Client: What is the target, and how does the starting design sit on it?

Consultant: The target is a putative sensory box histidine kinase/response regulator from Lachnospiraceae, possibly just one domain of it. The design is a 79-residue minibinder. All structures and effects on binding here come from computer prediction, not measurement.

Client: The target sequence is MEFIDVLIKMEIDPQETIRRFCQNESLLKKYLLRFRDEATYPSLKKAIEEKDYKEIETCAHTLKGLSANLGMNNLSKRCAYIVDAVRNNTYDNLDEMFAKVEEEYDRLRECLKELE

The starting binder is DEKEELIKFLRKFIREIKKADPDERDEIYEEFIEELEELSESYPDAFPFAALLAVMAENEEELEEDIKELVESLLKEEQ

The predicted pose of the binder on its target:
Amino acid sequence: MEFIDVLIKMEIDPQETIRRFCQNESLLKKYLLRFRDEATYPSLKKAIEEKDYKEIETCAHTLKGLSANLGMNNLSKRCAYIVDAVRNNTYDNLDEMFAKVEEEYDRLRECLKELE
Amino acid sequence: DEKEELIKFLRKFIREIKKADPDERDEIYEEFIEELEELSESYPDAFPFAALLAVMAENEEELEEDIKELVESLLKEEQ
């Protein structure tokens, strides 16, 4: 599957995201693949399980930024909901919000298999 | 020259991002954009990519190599 086709399947805007990487598709591909093993998502998952709300905010905010920079706008938005909830001291729906983060993260990882 | 100064600036920005608490990163981002007004207008995407490198590059050698490649790509002009 071609690189652009994988981006479309991931719901990443190819023109906007490649432009953000200064037309350097190799660097974009490198960091898309690196994202699969980047530690922030596992750290967020652990923080959710431990109900460590400060760590949840920290990890969700980091994952929001990383995903946004890679053009993963749906994942970034789902992380933003978690950040907003913790900042407003509303914890009741964090497990449901994280389930939506996990669903999109898993979908993106499946798509990334097409790059390697 | 322009290439070397851009590399020095991005390196400084990345180091500040790495040291900061996540809550403070937005302020650092805004401070550096204000300090480099002209470059920010010419290369608006350099800062988000540099922030990504600060978190995702595996070591200092990879970081330096990728900063240089980014800057070379930023300085290319379409004709």
């Amino acid at each position: 599957m071609e690189f652009i086709d994988v981006l479309i399947k991931m719901e990443i805007d190819p023109q906007e995201t490649i432009r953000r990487f200064c037309q350097n598709e190799s660097l974009l591909k490198k960091y898309l693949l690196r994202f699969r093993d980047e530690a922030t998502y596992p750290s967020l998952k652990k923080a959710i399980e431990e109900k460590d709300y400060k760590e949840i905010e920290t990890c969700a905010h980091t994952l929001k930024g990383l995903s946004a920079n890679l053009g993963m706008n749906n994942l970034s938005k789902r992380c933003a909901y978690i950040v907003d909830a913790v900042r407003n001291n509303t914890y009741d729906n964090l497990d449901e919000m994280f389930a939506k983060v996990e669903e999109e993260y898993d979908r993106l990882r499946e798509c990334l298999k097409e790059l390697e | 020259d322009e290439k070397e100064e851009l590399i020095k600036f991005l390196r400084k920005f990345i180091r500040e991002i790495k040291k900061a608490d996540p809550d403070e990163r937005d302020e650092i981002y805004e401070e550096f954009i204000e300090e480099l007004e002209e470059l920010s207008e010419s290369y608006p995407d350099a800062f988000p990519f540099a922030a990504l490198l600060a978190v995702m590059a595996e070591n200092e050698e990879e970081l330096e190599e990728d900063i240089k490649e980014l800057v070379e790509s930023l300085l290319k002009e379409e004709q």

Consultant: The binder mainly uses its third and fourth helices. On helix 3, Phe49, Leu52, Leu53, Val55 and Met56 cover a hydrophobic patch that includes the target's Phe21, Tyr31, Leu66 and Leu70. The binder's Glu58, Glu62 and Asp66 face the target's Lys30 and Arg34, and the far end of helix 4 lies by the target's Cys22 and Asn24. Each trial is compared with the parent, the best design up to that point.

Client: What happens with methionine in place of Ala57 and serine in place of Glu62?

Consultant: Predicted binding is weaker, and the complex cannot be modelled reliably. In the parent, loop residue Ala57 only grazes the target's Tyr31 and Arg34, while Glu62 on helix 4 forms salt bridges with Lys30 and Arg34. Serine gives up that charge and methionine may crowd the loop, so either could be responsible.

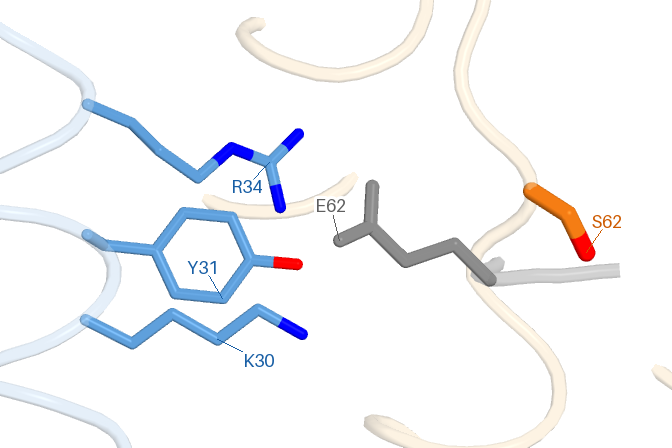
Serine in place of Glu62 near the target's Lys30, Tyr31 and Arg34, with the old side chain gray, the new one orange and target residues blue. Only one of the repeated predictions is pictured each time, with dashes for its possible hydrogen bonds; a bond that most other predictions lack is treated as absent in the text.

Client: And isoleucine in place of Phe49?

Consultant: This mutation is predicted to be advantageous. From helix 3, phenylalanine lies against the target's Phe21 and Leu27; isoleucine keeps Phe21 and trades Leu27 for Arg20. A smaller, branched hydrophobic side chain may fit this spot more comfortably than a ring. Ile49 joins the parent.

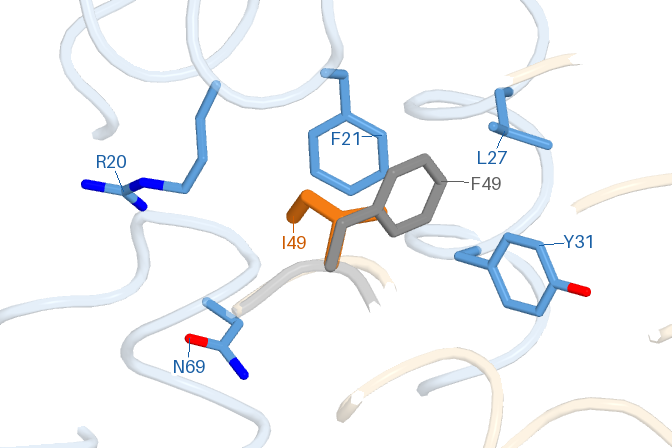
Isoleucine in place of Phe49, with the target's Arg20, Phe21, Leu27, Tyr31 and Asn69.

Client: What about alanine in place of Leu53?

Consultant: Binding is predicted to be weaker. Leu53 rests on the target's Tyr31, which alanine scarcely reaches. The binder's Leu52 picks up contacts with the target's Phe21 and Leu66, but these apparently do not make up for the lost cover over the ring.

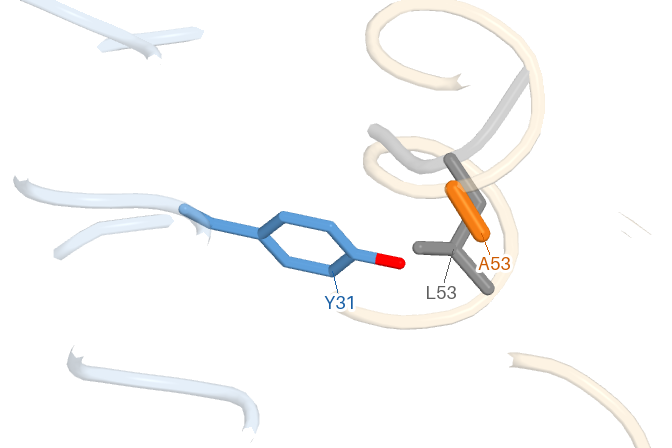
Alanine in place of Leu53, beside the target's Tyr31.

Client: How does phenylalanine in place of Asp66 fare?

Consultant: It is predicted to be severely damaging, and leaves no trustworthy binding arrangement. On helix 4, Asp66 touches the target's Leu27, forms a salt bridge with Lys30 and hydrogen-bonds to Tyr31. Phenylalanine can make neither polar interaction and needs more room, which probably explains the loss.

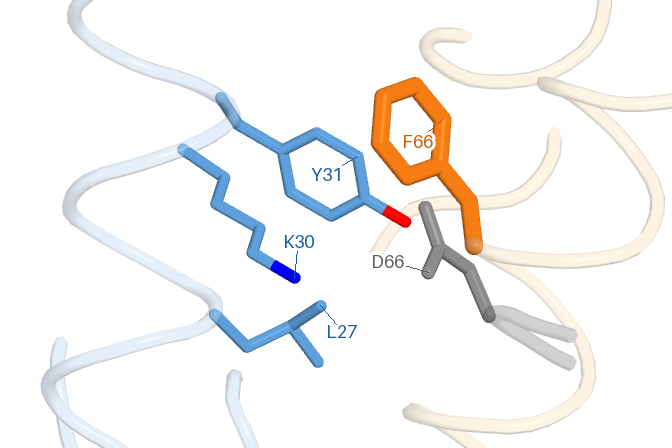
Phenylalanine in place of Asp66, with the target's Leu27, Lys30 and Tyr31.

Client: Suppose we have glutamate in place of Leu53?

Consultant: Predicted binding is much weaker. Leucine's contact with the target's Tyr31 cannot be compared with a new one, because the variant's placement is too uncertain. Burying a charge among hydrophobic side chains is costly, and that is the likely trouble.

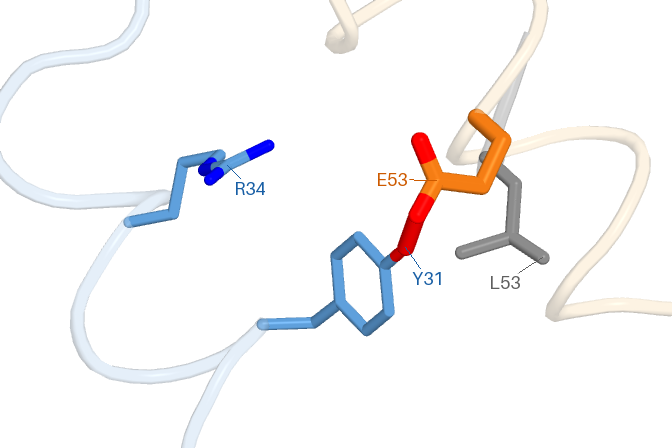
Glutamate in place of Leu53, near the target's Tyr31 and Arg34.

Client: What of leucine in place of Glu62, together with valine in place of Leu74?

Consultant: The pair is predicted to be very damaging, with no dependable model of the complex. Leucine cannot reproduce Glu62's salt bridges to the target's Lys30 and Arg34. Further along helix 4, Leu74 contacts the target's Cys22, and valine is shorter and less suited to a helix. Their shares cannot be separated.

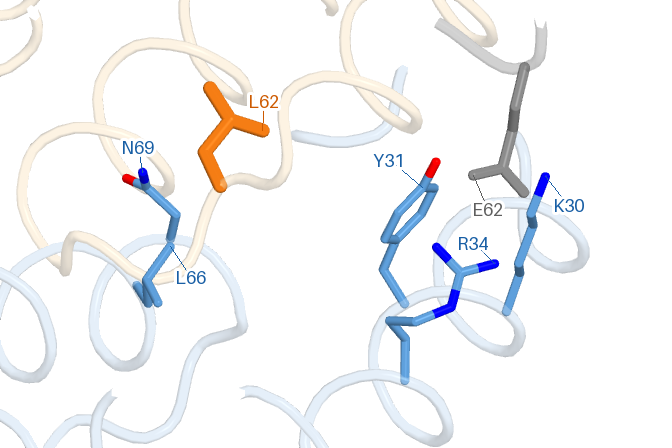
Leucine in place of Glu62, with the variant overlaid on the parent's pose, near the target's Lys30, Tyr31, Arg34, Leu66 and Asn69.

Client: And isoleucine in place of Leu53, with tyrosine in place of Glu62?

Consultant: Here predicted binding is weaker. Isoleucine still meets the target's Tyr31. Tyrosine leans against the target's Arg34, but the glutamate's salt bridges are gone. Arg34 also loses its backbone hydrogen bond from the binder's Met56 and its salt bridge with the binder's Glu58. That disrupted network is a plausible cause, though isoleucine may contribute.

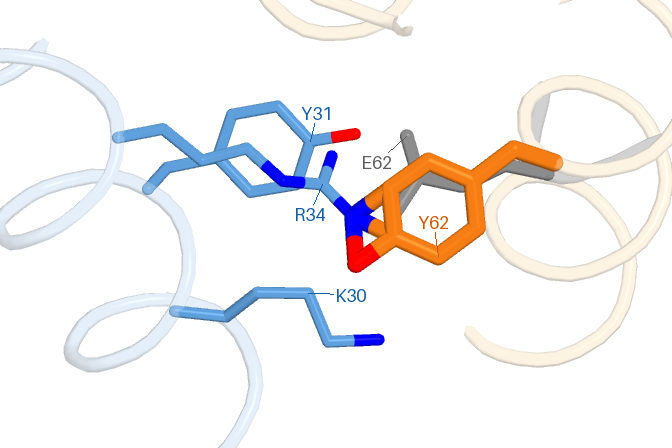
Tyrosine in place of Glu62, with the target's Lys30, Tyr31 and Arg34.

Client: What comes of threonine in place of Pro48 and glutamine in place of Glu77?

Consultant: Predicted binding is stronger. On helix 3, Pro48 makes a backbone hydrogen bond to the target's Asn69, whereas threonine nestles against that residue. Near the end of helix 4, glutamine keeps glutamate's contacts with the target's Cys22 and Gln23 while shedding the charge. The binder's Glu69 loses some contact with the target's Asn24. A better local fit or the lost charge could account for the gain, and both mutations are carried forward.

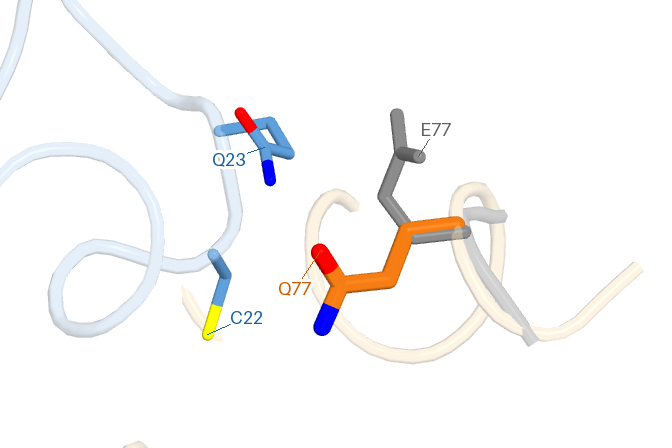
Glutamine in place of Glu77, beside the target's Cys22 and Gln23.

Client: How about arginine in place of Ile33 and valine in place of Ala51?

Consultant: They are predicted to be tolerated, with binding about the same. Neither position, on helices 2 and 3 respectively, consistently touches the target before or after. The binder's Glu69 settles back against the target's Asn24 without evident benefit, and the parent stays as it is.

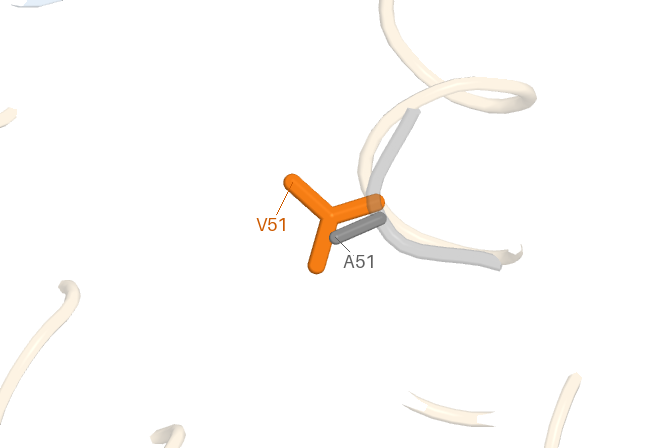
Valine in place of Ala51, with no target residue near enough to draw.

Client: What does valine in place of Leu52 do?

Consultant: It makes predicted binding far weaker. Leu52 sits among the target's Tyr31, Asn69 and Leu70. Valine retains those neighbours and adds the target's Leu66, while the binder's Ser73 draws away from the target's Cys22. These contacts hardly explain so large a drop; perhaps the shorter side chain fills the space less well.

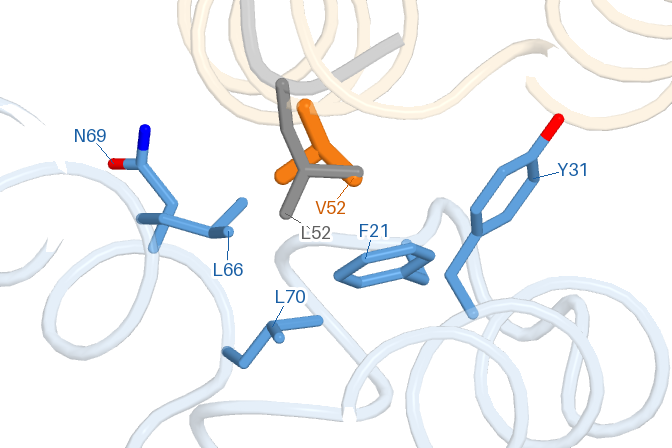
Valine in place of Leu52, among the target's Phe21, Tyr31, Leu66, Asn69 and Leu70.

Client: And valine in place of Ser73?

Consultant: The prediction is that this is highly damaging. On helix 4, serine fits against the target's Cys22 and hydrogen-bonds to Asn24. Valine has no hydroxyl for that bond and only brushes Cys22, although the binder's Leu52 gains contact with the target's Phe21. The site seems to suit a small polar side chain.

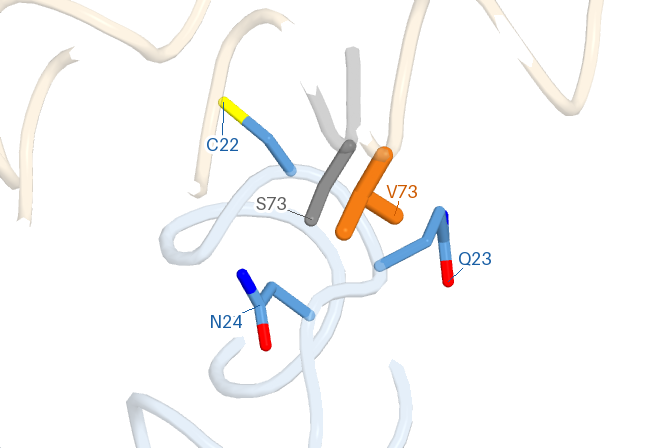
Valine in place of Ser73, with the old binder overlaid on the new pose, near the target's Cys22, Gln23 and Asn24.

Client: What about aspartate in place of Ala57, plus tyrosine in place of Gln77?

Consultant: Weaker binding is predicted. Where alanine makes only glancing contact, aspartate hydrogen-bonds to the target's Tyr31 and forms a salt bridge with Arg34. However, the binder's Met56 loses its backbone bond to Arg34, Glu58 sits less snugly against that arginine, and Leu52 shifts from the target's Tyr31 to Leu66. Tyrosine keeps the target's Gln23 but loses Cys22. The new bonds may come at the expense of existing ones, though neither mutation is isolated.

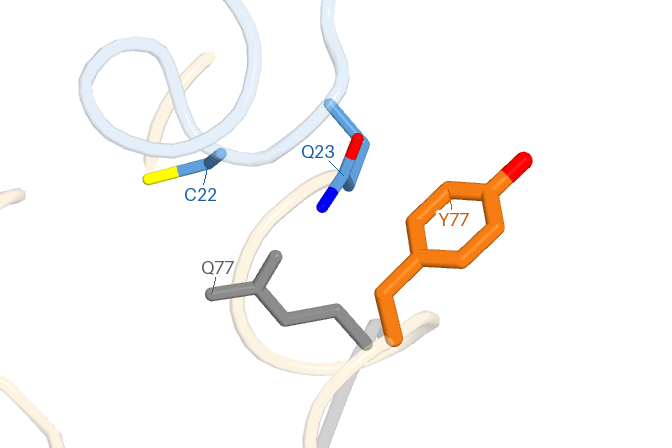
Tyrosine in place of Gln77, beside the target's Cys22 and Gln23.

Client: How does phenylalanine in place of Asp66 do on this parent, which carries Thr48 and Gln77?

Consultant: Predicted binding is again much weaker, with no reliable docked structure. The changes elsewhere apparently cannot offset losing aspartate's bonds to the target's Lys30 and Tyr31.

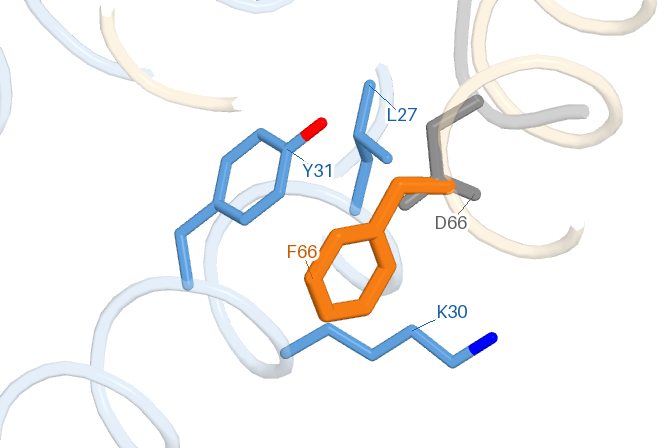
Phenylalanine in place of Asp66, near the target's Leu27, Lys30 and Tyr31.

Client: And alanine in place of Leu53 on the same parent?

Consultant: This time it is predicted to be strongly damaging. Alanine does reach the target's Tyr31, as leucine does, but the binder's Met56 loses the target's Leu66 and the binder's Leu70 loses the target's Leu27. Leucine's bulk may help seat the surrounding side chains as well as cover the ring.

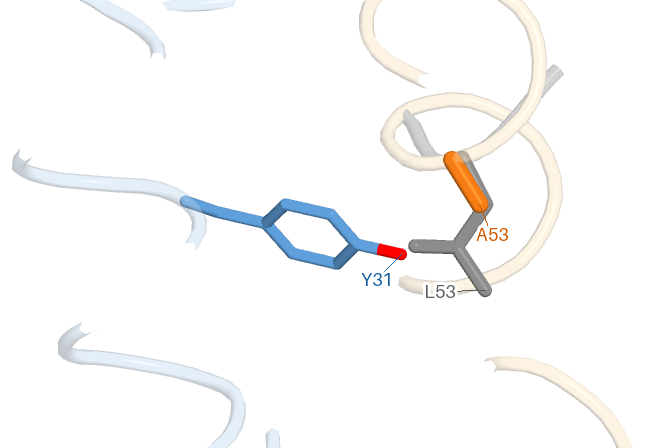
Alanine in place of Leu53, next to the target's Tyr31.

Client: What happens with threonine in place of Pro44?

Consultant: Binding is predicted to be stronger. Neither residue at this helix 3 position makes lasting contact with the target. Nearby, though, the binder's Glu41 gains a salt bridge to the target's Arg19, and on helix 4 Glu69 regains close contact with the target's Asn24. The effect looks indirect: removing a rigid proline may let the backbone adjust. Thr44 is kept.

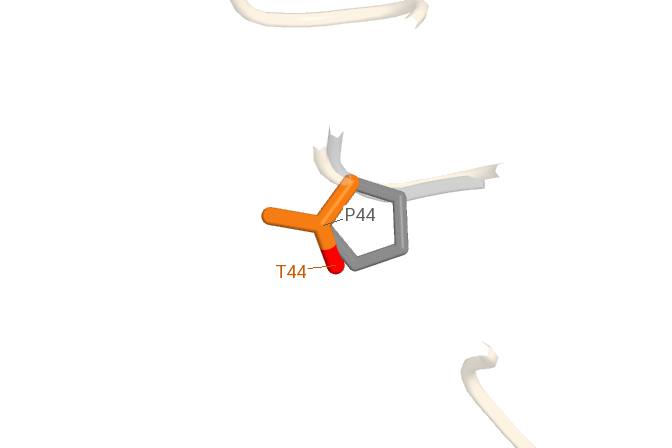
Threonine in place of Pro44, with no target residue close enough to show.

Client: With Thr44 present, what about phenylalanine in place of Asp66?

Consultant: It is predicted to be very damaging once more, and the binder cannot be placed with confidence. As before, a ring seems a poor substitute for a carboxylate held between the target's Lys30 and Tyr31.

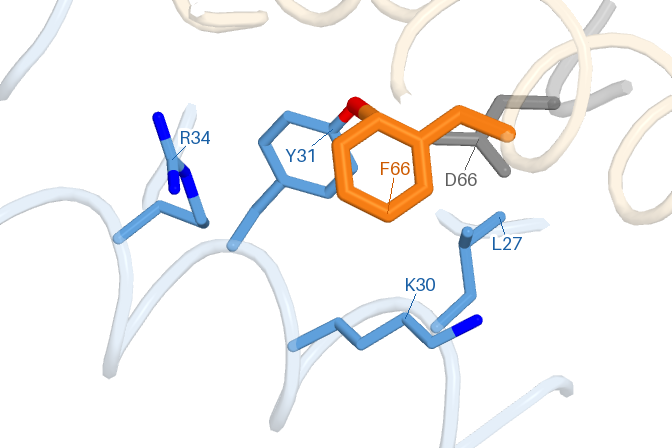
Phenylalanine in place of Asp66, with the target's Leu27, Lys30, Tyr31 and Arg34.

Client: Which design is best overall?

Consultant: The one carrying Thr44, Thr48, Ile49 and Gln77. Its interface is modelled confidently, and its predicted binding is much stronger than the starting design's. Its sequence is DEKEELIKFLRKFIREIKKADPDERDEIYEEFIEELEELSESYTDAFTIAALLAVMAENEEELEEDIKELVESLLKQEQ

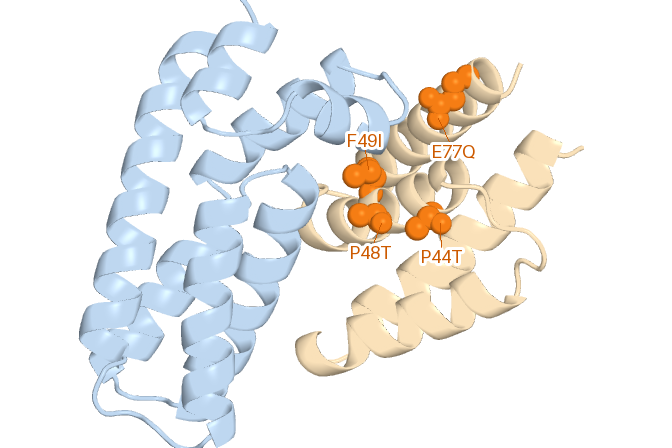
The whole final complex, with the target pale blue, the binder pale orange and side chains that differ from the start as orange spheres.

Client: So what does this target want from a binder?

Consultant: The predictions favor a well-filled hydrophobic centre around the target's Tyr31, with leucines at binder positions 52 and 53, Met56 alongside, and isoleucine over phenylalanine at 49. At its edge they favor acidic side chains facing the target's Lys30 and Arg34: Asp66 most clearly, and probably Glu62, which is only ever changed alongside another residue. Small, polar Ser73 suits the target's Cys22 and Asn24. Threonine is preferred to proline at binder position 44, and Thr48 and Gln77 are favored as a pair.

On the binder, they argue against shrinking Leu52 or Leu53, putting a charge at 53, and replacing Asp66 or Ser73 with hydrophobic side chains. Be wary, too, of adding a bond that unsettles those already around the target's Arg34.